Biochemist: A phenylalanine in a loop, near an aspartate, marks this site on a DUF7660 domain-containing protein from Bacteroidaceae. The binder is a nanobody, and numbering runs sequentially along each chain.

The target's sequence is: MTMDCISKRIEEISSKKAFLAFLDELNSSFLKNSEEWENRTIDEFLNAMQSWIEDYSSSEFNDIDWGKVDYSLLARILYMGKIYE

The starting nanobody is: QVQLQESGGGLVQPGGSLRLSCAASGTSLSFKALGWYRQAPGKERELVASIGILGKTKYAESVEGRFTISRDNVKNTLYLQMNSLKPEDTAMYYCRDNMRNSWGQGTQVTVSS

Predicted structure:
């Protein structure tokens, strides 16, 4: 798979139910296709989340309101744990 | 590595339109802050338009109202719709992943009568 189906739905995550479905799909992605993950250990995943938050929030291109965390933003942070180098 | 490939450039008369495309492989554009830049001969690259992760857009004053940046997450493609083209728009156009400083190879746009 060259296109990540999970990424297409993050904008739509606005409820607990949608967020739990996202988590299930993210976990399934690791179980089925871990070779597609840039970050495959817990420490790598957490470091990637932190690095992306720091990099994007401080960039001139930031369009996220970091004073307001909702389900969609939380899902984005988790997804960046998978793919951010 | 992100691989970015521009297309859609060409020769067009003043007042004409073109749509540039930037196809990505190896990554999803829906999580990227992206931009179109241009470089005319003898000049530095300049930002033409950008789109943030949430889809907020910004434009250079010289193109605002004429150019539209957009992203198609299904096709994993970034677009630049260019209307009312002027000779001053003649340049090599590049797409960029603004967070990783990754560039495409460029597509030439030439506006002349």
């Amino acid at each position: 798979m060259t296109m990540d189906c999970i990424s297409k739905r993050i904008e739509e995550i606005s409820s607990k139910k949608a967020f739990l479905a996202f988590l299930d799909e993210l976990n399934s992605s690791f179980l089925k296709n871990s070779e597609e993950w840039e970050n495959r250990t817990i420490d790598e995943f957490l470091n990637a989340m932190q690095s992306w938050i720091e990099d994007y929030s401080s960039s001139e291109f930031n369009d996220i309101d970091w004073g307001k965390v909702d389900y969609s933003l939380l899902a984005r942070i988790l997804y960046m744990g998978k793919i951010y180098e | 590595q992100v691989q970015l490939q521009e297309s859609g450039g060409g020769l067009v008369q003043p007042g004409g339109s073109l749509r540039l495309s930037c196809a990505a492989s190896g990554t999803s554009l829906s999580f990227k802050a992206l931009g179109w830049y241009r470089q005319a001969p003898g000049k530095e690259r300049e930002l033409v338009a950008s789109i943030g992760i949430l889809g907020k857009t910004k434009y250079a004053e010289s193109v605002e109202g004429r150019f539209t940046i957009s992203r198609d997450n299904v096709k994993n493609t970034l677009y630049l719709q260019m209307n009312s083209l002027k000779p001053e728009d003649t340049a090599m156009y590049y797409c960029r992943d603004n967070m990783r400083n990754s560039w495409g190879q460029g597509t030439q746009v030439t506006v002349s009568s």

How do they meet?

Structural biologist: Every structure and effect on binding here comes from computation rather than experiment. The binder's Ala33 and Asn98 touch that phenylalanine, Phe61, while CDR2 lies along the aspartate, Asp63. Phe31 in CDR1 and Met99 in CDR3 rest against the target's helices.

Biochemist: Does binding get worse or better with K56T?

Structural biologist: Better, the prediction says. Lys56 in CDR2 simply leans on the target's Asp63. Threonine keeps that contact and adds hydrogen bonds from both backbone and side chain, its hydroxyl apparently well placed for the carboxylate. This mutant becomes the working design.

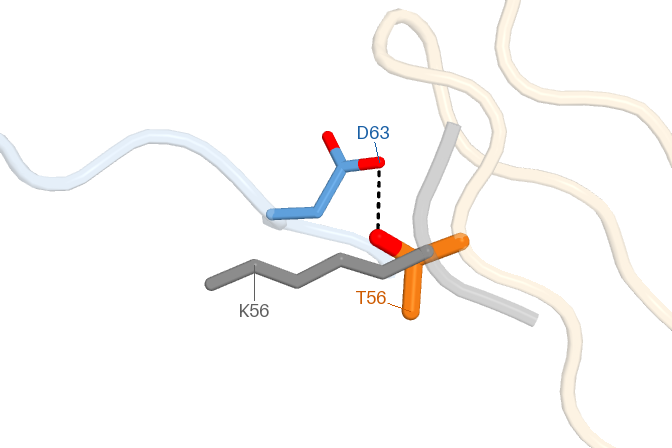
K56T beside the target's Asp63, with the old side chain gray, the new one orange and the target blue. In every panel, a dashed line is a polar contact in that particular model; the discussion ignores those that don't recur across predictions.

Biochemist: Would T56I compromise the binder's hold?

Structural biologist: Yes, the predicted hold weakens. Isoleucine branches like threonine but has no hydroxyl to offer the target's Asp63. That may be the cost, though this mutant has no reliable modelled placement to confirm it. Thr56 stays.

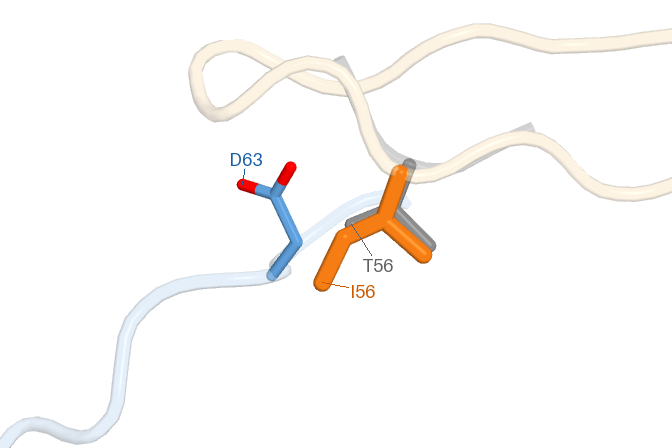
T56I beside the target's Asp63.

Biochemist: Does M99V make this a weaker binder?

Structural biologist: A stronger one, by prediction. In CDR3, valine touches the target's Asp55 and Tyr56 just as methionine does, and the binder's Ala33 now reaches Tyr56 too. Perhaps the shorter, stiffer side chain lets the surfaces settle closer. The replacement is kept.

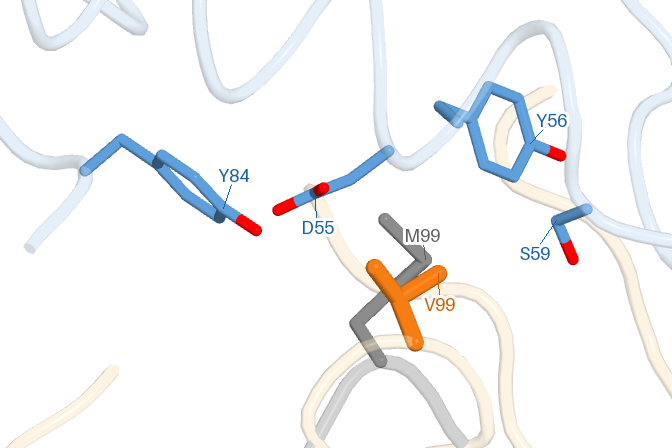
M99V with the target's Asp55, Tyr56, Ser59 and Tyr84.

Biochemist: Is binding worse or better with F31Y?

Structural biologist: Worse, as modelled. The binder's Phe31 nestles among the target's Ser7, Ile10, Tyr79, Met80 and Ile83, whereas tyrosine retains only Met80 and Ile83. A hydroxyl on the ring's tip seems to fit this largely hydrophobic patch poorly, so phenylalanine remains.

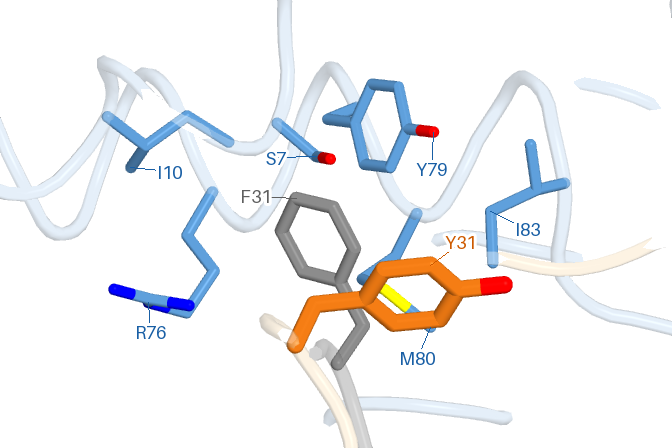
F31Y among the target's Ser7, Ile10, Arg76, Tyr79, Met80 and Ile83.

Biochemist: Would L54W loosen the hold?

Structural biologist: Yes, the expected loss is large. Leu54 in CDR2 lies against the target's Asp63 and Ile64, with its backbone hydrogen-bonded to Asp63. With tryptophan, no dependable arrangement emerges, possibly because the ring is too bulky there. Leucine stays.

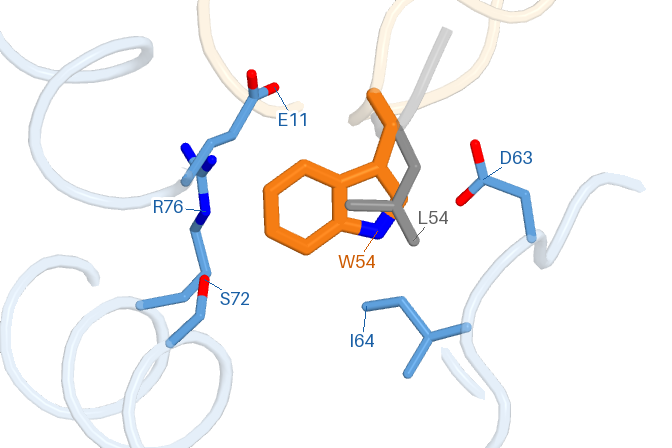
L54W with the target's Glu11, Asp63, Ile64, Ser72 and Arg76.

Biochemist: I wonder whether G52Y with T56K makes a weaker binder.

Structural biologist: Much weaker, by prediction. Gly52 in CDR2 only grazes the target's Tyr56, Phe61 and Asp63. Tyrosine presses on Phe61 and Asp63, but the binder's Ala33, Ser50 and Ile53 lose their respective contacts with Tyr56, Phe61 and Arg76, although Ile53 gains the target's Ile64. Lysine also forfeits threonine's hydrogen bonds. Crowding and lost bonds may both matter, and neither replacement is kept.

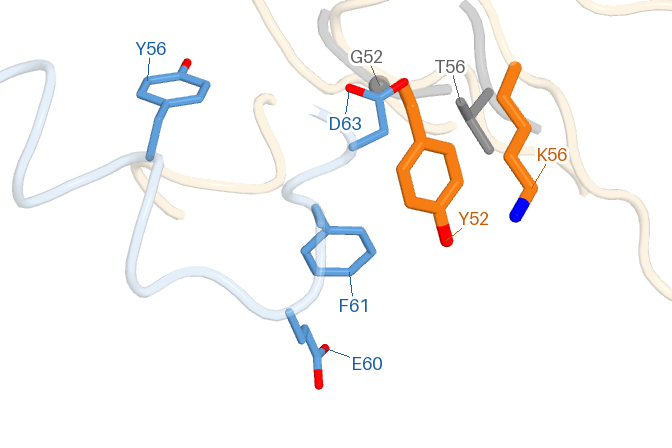
G52Y and T56K with the target's Tyr56, Glu60, Phe61 and Asp63.

Biochemist: Does binding get worse or better with G52M and R100P together?

Structural biologist: Far worse, as computed, and the mutant cannot be placed with confidence. Methionine adds bulk where glycine has none. In CDR3, proline constrains the backbone and removes an arginine that touches and hydrogen-bonds to the target's Tyr84. Either could be responsible, and both are dropped.

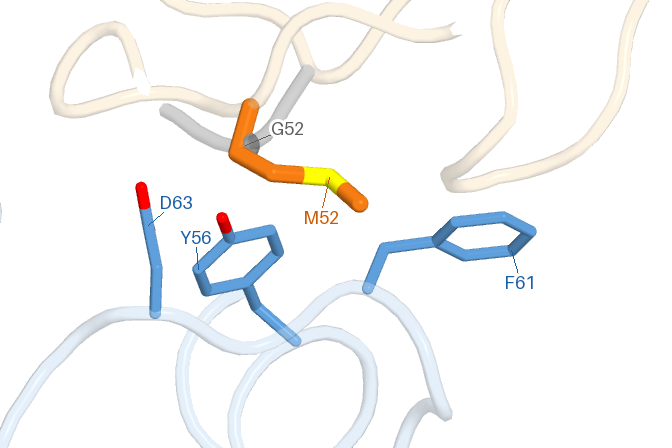
G52M with the target's Tyr56, Phe61 and Asp63.

Biochemist: Would R96Y with N98F compromise the hold?

Structural biologist: Unlikely; the predicted hold is about the same. Both CDR3 rings meet the target's Phe61, which Arg96 only brushes and Asn98 already touches. Phe98 also reaches the target's Asp55, Tyr56, Ser59 and Tyr84. However, the binder shifts: its Tyr37 and Leu47 gain Phe61, while its Phe31 loses Ile10, Met80 and Ile83. Gains and losses seem to cancel, and the working design is unchanged.

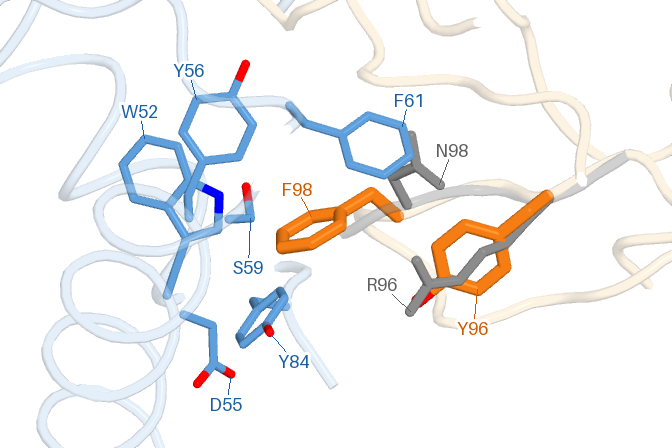
R96Y and N98F near the target's Asp55, Tyr56, Phe61 and Tyr84, with the old binder laid onto the new pose.

Biochemist: Do S28P and N101G make it a weaker binder?

Structural biologist: No, the prediction is stronger binding, and both are carried forward. The contacts hardly explain it. Neither old residue touches the target steadily, nor does Gly101 in CDR3, and Pro28 in CDR1 only skims the target's Asp4. Loop shape may be involved, but neither replacement can be credited alone.

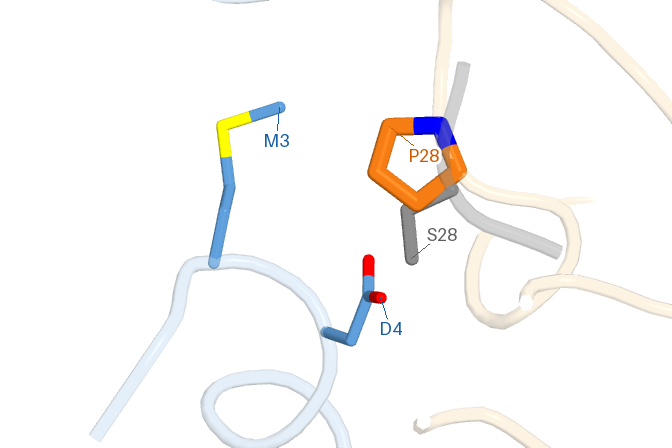
S28P near the target's Met3 and Asp4.

Biochemist: Which way does binding go with F31W and L54Y?

Structural biologist: It is expected to get far worse. Tryptophan keeps the target's Tyr79, Met80 and Ile83 but loses Ile6, Ser7 and Ile10. Tyrosine preserves leucine's contacts with the target's Asp63 and Ile64 but loses Glu11. Either larger ring may fit badly, and the pair is discarded.

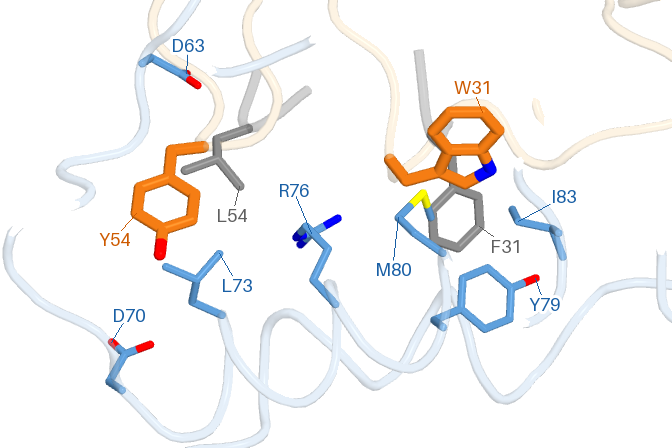
F31W and L54Y with target residues including Asp63, Tyr79, Met80 and Ile83.

Biochemist: Would A33Y weaken the grip?

Structural biologist: Yes, severely, as modelled. Ala33 in CDR1 touches the target's Tyr56. Tyrosine adds the target's Phe61, as does the binder's Leu47, and the binder's Lys58 gains a hydrogen bond to the backbone of Glu60 opposite. These extra contacts don't explain the loss, though the ring may strain a tight space. Alanine stays.

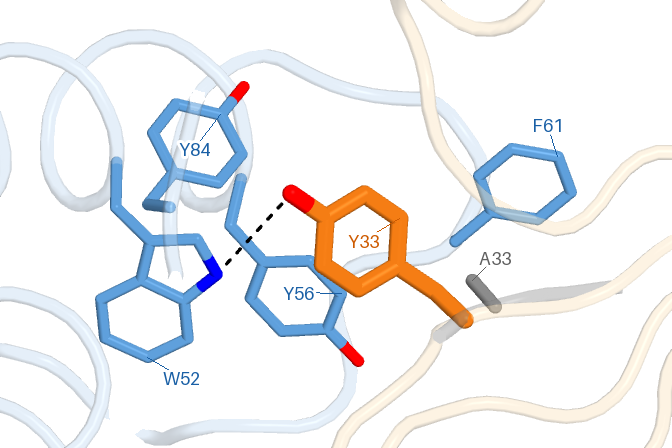
A33Y with the target's Trp52, Tyr56, Phe61 and Tyr84.

Biochemist: Is the F31G mutant a weaker binder?

Structural biologist: Yes, it is predicted to be weaker. Without the ring, the binder only skims the target's Trp52, Arg76, Met80 and Ile83 from this position, presumably leaving the hydrophobic patch poorly covered. The binder's Gly55 also loses its backbone hydrogen bond to the target's Asp63. Phe31 is retained.

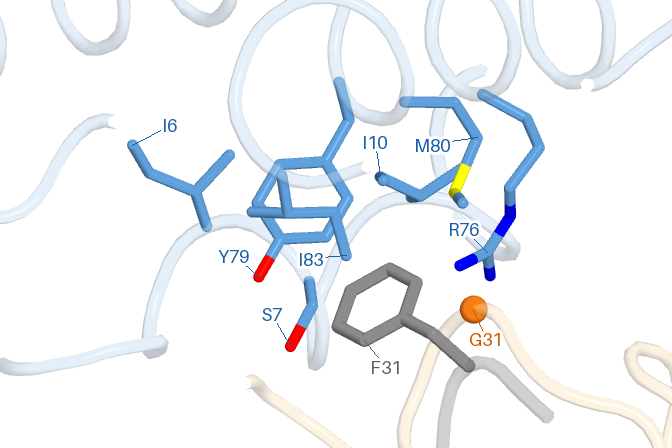
F31G among the target's Ile6, Ser7, Ile10, Arg76, Tyr79, Met80 and Ile83.

Biochemist: Is binding worse or better with F31Q?

Structural biologist: Most likely neither, by prediction. Glutamine covers less of the patch, keeping the target's Ser7, Tyr79 and Met80, but it hydrogen-bonds to the target's Arg76 and the backbone of Ser7. Those bonds appear to compensate for lost packing. The working design keeps phenylalanine.

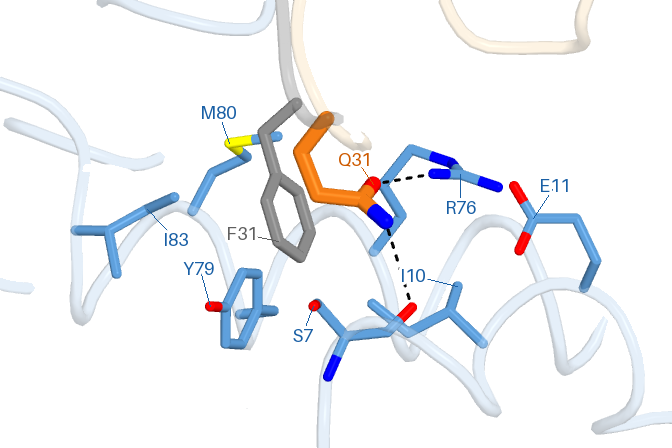
F31Q among target residues including Ser7, Arg76, Tyr79 and Met80.

Biochemist: Would K32L with V99M compromise the hold?

Structural biologist: Unlikely; the computed hold is about level. Neither lysine nor leucine at this CDR1 position touches the target steadily, and methionine meets the target's Asp55 and Tyr56 as valine does. The binder's Pro28, Ser30 and Arg100 gain contacts, while its Phe31 loses Ile83 and its Ala33 loses Tyr56. It looks like an even trade, and the pair is not adopted.

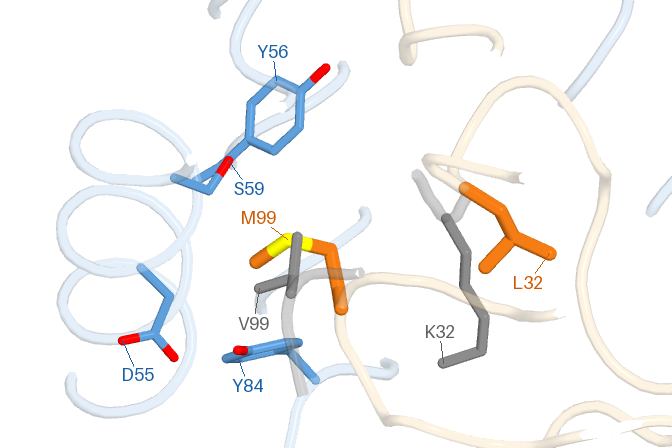
The K32L and V99M mutant with the target's Asp55, Tyr56, Ser59 and Tyr84.

Biochemist: I wonder whether G52R with L54R weakens binding.

Structural biologist: Yes, the predicted drop is large. Arginines might seem suited to the target's acidic loop, but this mutant yields no trustworthy complex. Two long, charged side chains in place of glycine and leucine may disturb CDR2's close approach to the target's Asp63. Neither is kept.

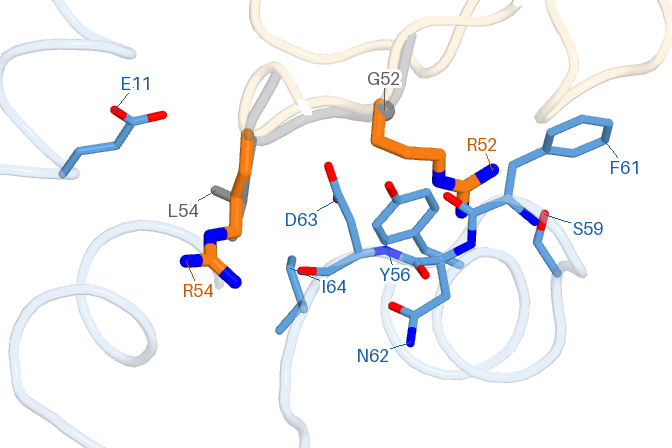
G52R and L54R near the target's Glu11, Phe61, Asp63 and Ile64, with the mutant laid onto the earlier design's pose.

Biochemist: Does binding get worse or better with L54K?

Structural biologist: Worse, as computed. Lysine keeps the backbone hydrogen bond to the target's Asp63 and still lies against Asp63 and Ile64. Despite its charge, it loses the target's Glu11, and the binder's Arg100 loses a hydrogen bond to the target's backbone at Glu85. Compact, nonpolar leucine seems the better fit, and stays.

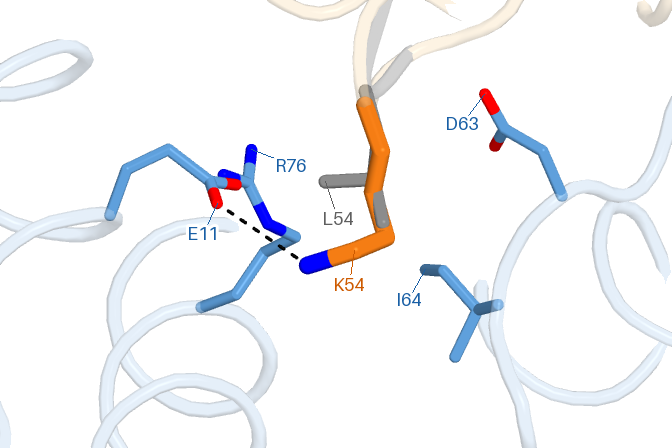
L54K with the target's Glu11, Asp63, Ile64 and Arg76.

Biochemist: Would K32L alone loosen the hold?

Structural biologist: Unlikely; the hold is predicted to tighten. Like lysine, leucine makes no lasting target contact, so it probably acts through the shape of CDR1. The binder's Pro28 now rests on the target's Tyr79, and its Ser30 hydrogen-bonds to the target's Ser7 and Arg76, although its Phe31 loses Ile83. This suggests that V99M offsets the benefit in the earlier pair. Leu32 joins the working design.

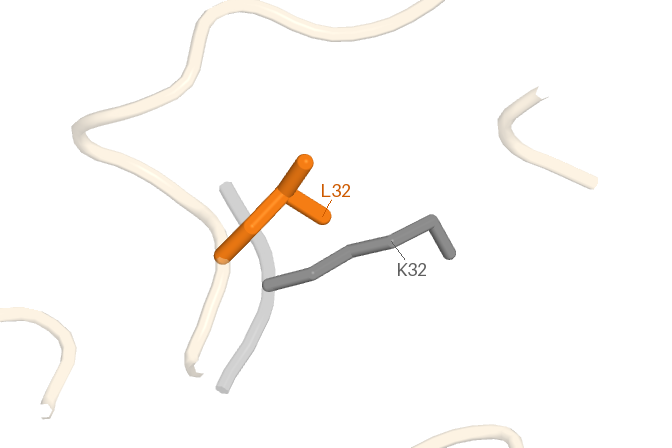
K32L, with no target residue close enough to be drawn.

Biochemist: Does N98D make this a weaker binder?

Structural biologist: Yes, weaker by prediction. Aspartate keeps asparagine's contact with the target's Phe61 and adds a hydrogen bond to Ser59, while the binder's Ala33 and Leu47 also reach Phe61. But the binder's Pro28 loses Tyr79, and its Ser30 loses the bond to Ser7. A negative charge may also sit poorly near the target's Asp55 and Glu60. Asn98 stays.

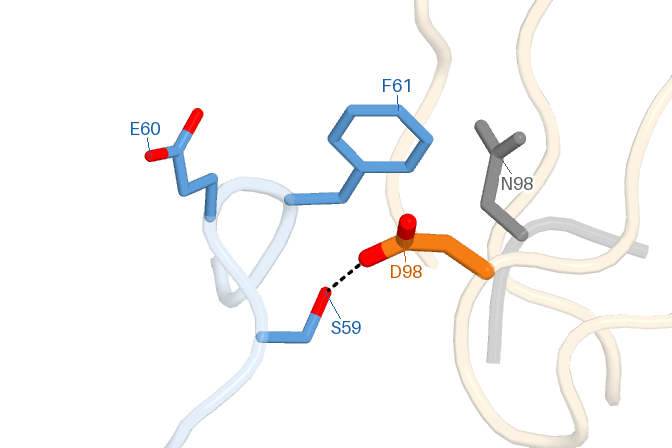
N98D with the target's Ser59, Glu60 and Phe61.

Biochemist: Which design comes out best overall?

Structural biologist: The one carrying S28P, K32L, K56T, M99V and N101G. It is predicted to bind far better than the starting nanobody, and its interface is modelled with confidence.

Its sequence is: QVQLQESGGGLVQPGGSLRLSCAASGTPLSFLALGWYRQAPGKERELVASIGILGTTKYAESVEGRFTISRDNVKNTLYLQMNSLKPEDTAMYYCRDNVRGSWGQGTQVTVSS

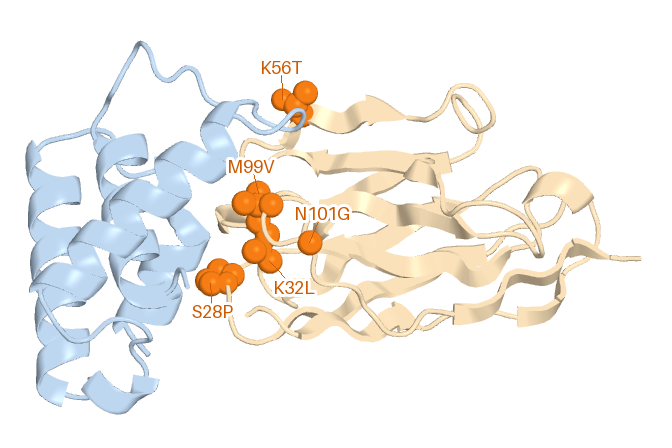
The whole final complex, with the target pale blue, the binder pale orange and the side chains that differ from the start as orange spheres.

Biochemist: So what does this target want from a binder?

Structural biologist: The predictions favor a CDR2 that surrounds the target's Asp63 with hydrogen bonds, from the backbone of binder residues 53 to 56 and the hydroxyl of Thr56. Alongside, the binder's Ile53 and Leu54 supply nonpolar packing. Binder position 31 should cover the helical patch around Tyr79 and Met80, either with phenylalanine or, about equally, with a hydrogen-bonding glutamine.

In CDR3, they favor valine over methionine at 99, against the target's Tyr56, and an uncharged residue at 98, against Phe61. The binder's Arg100 ends up in a salt bridge with the target's Asp55 and hydrogen-bonded to Tyr84 and Glu85. Binder residues with little direct contact matter too, as Leu32 and the pairing of Pro28 with Gly101 suggest.

They disfavor tyrosine or glycine at binder position 31, tyrosine at 33, tryptophan or lysine at 54, isoleucine or lysine at 56, and aspartate at 98. Keeping Gly52 looks prudent, though its bulky replacements appear only alongside other changes. Extra contacts alone do not ensure better predicted binding at this site.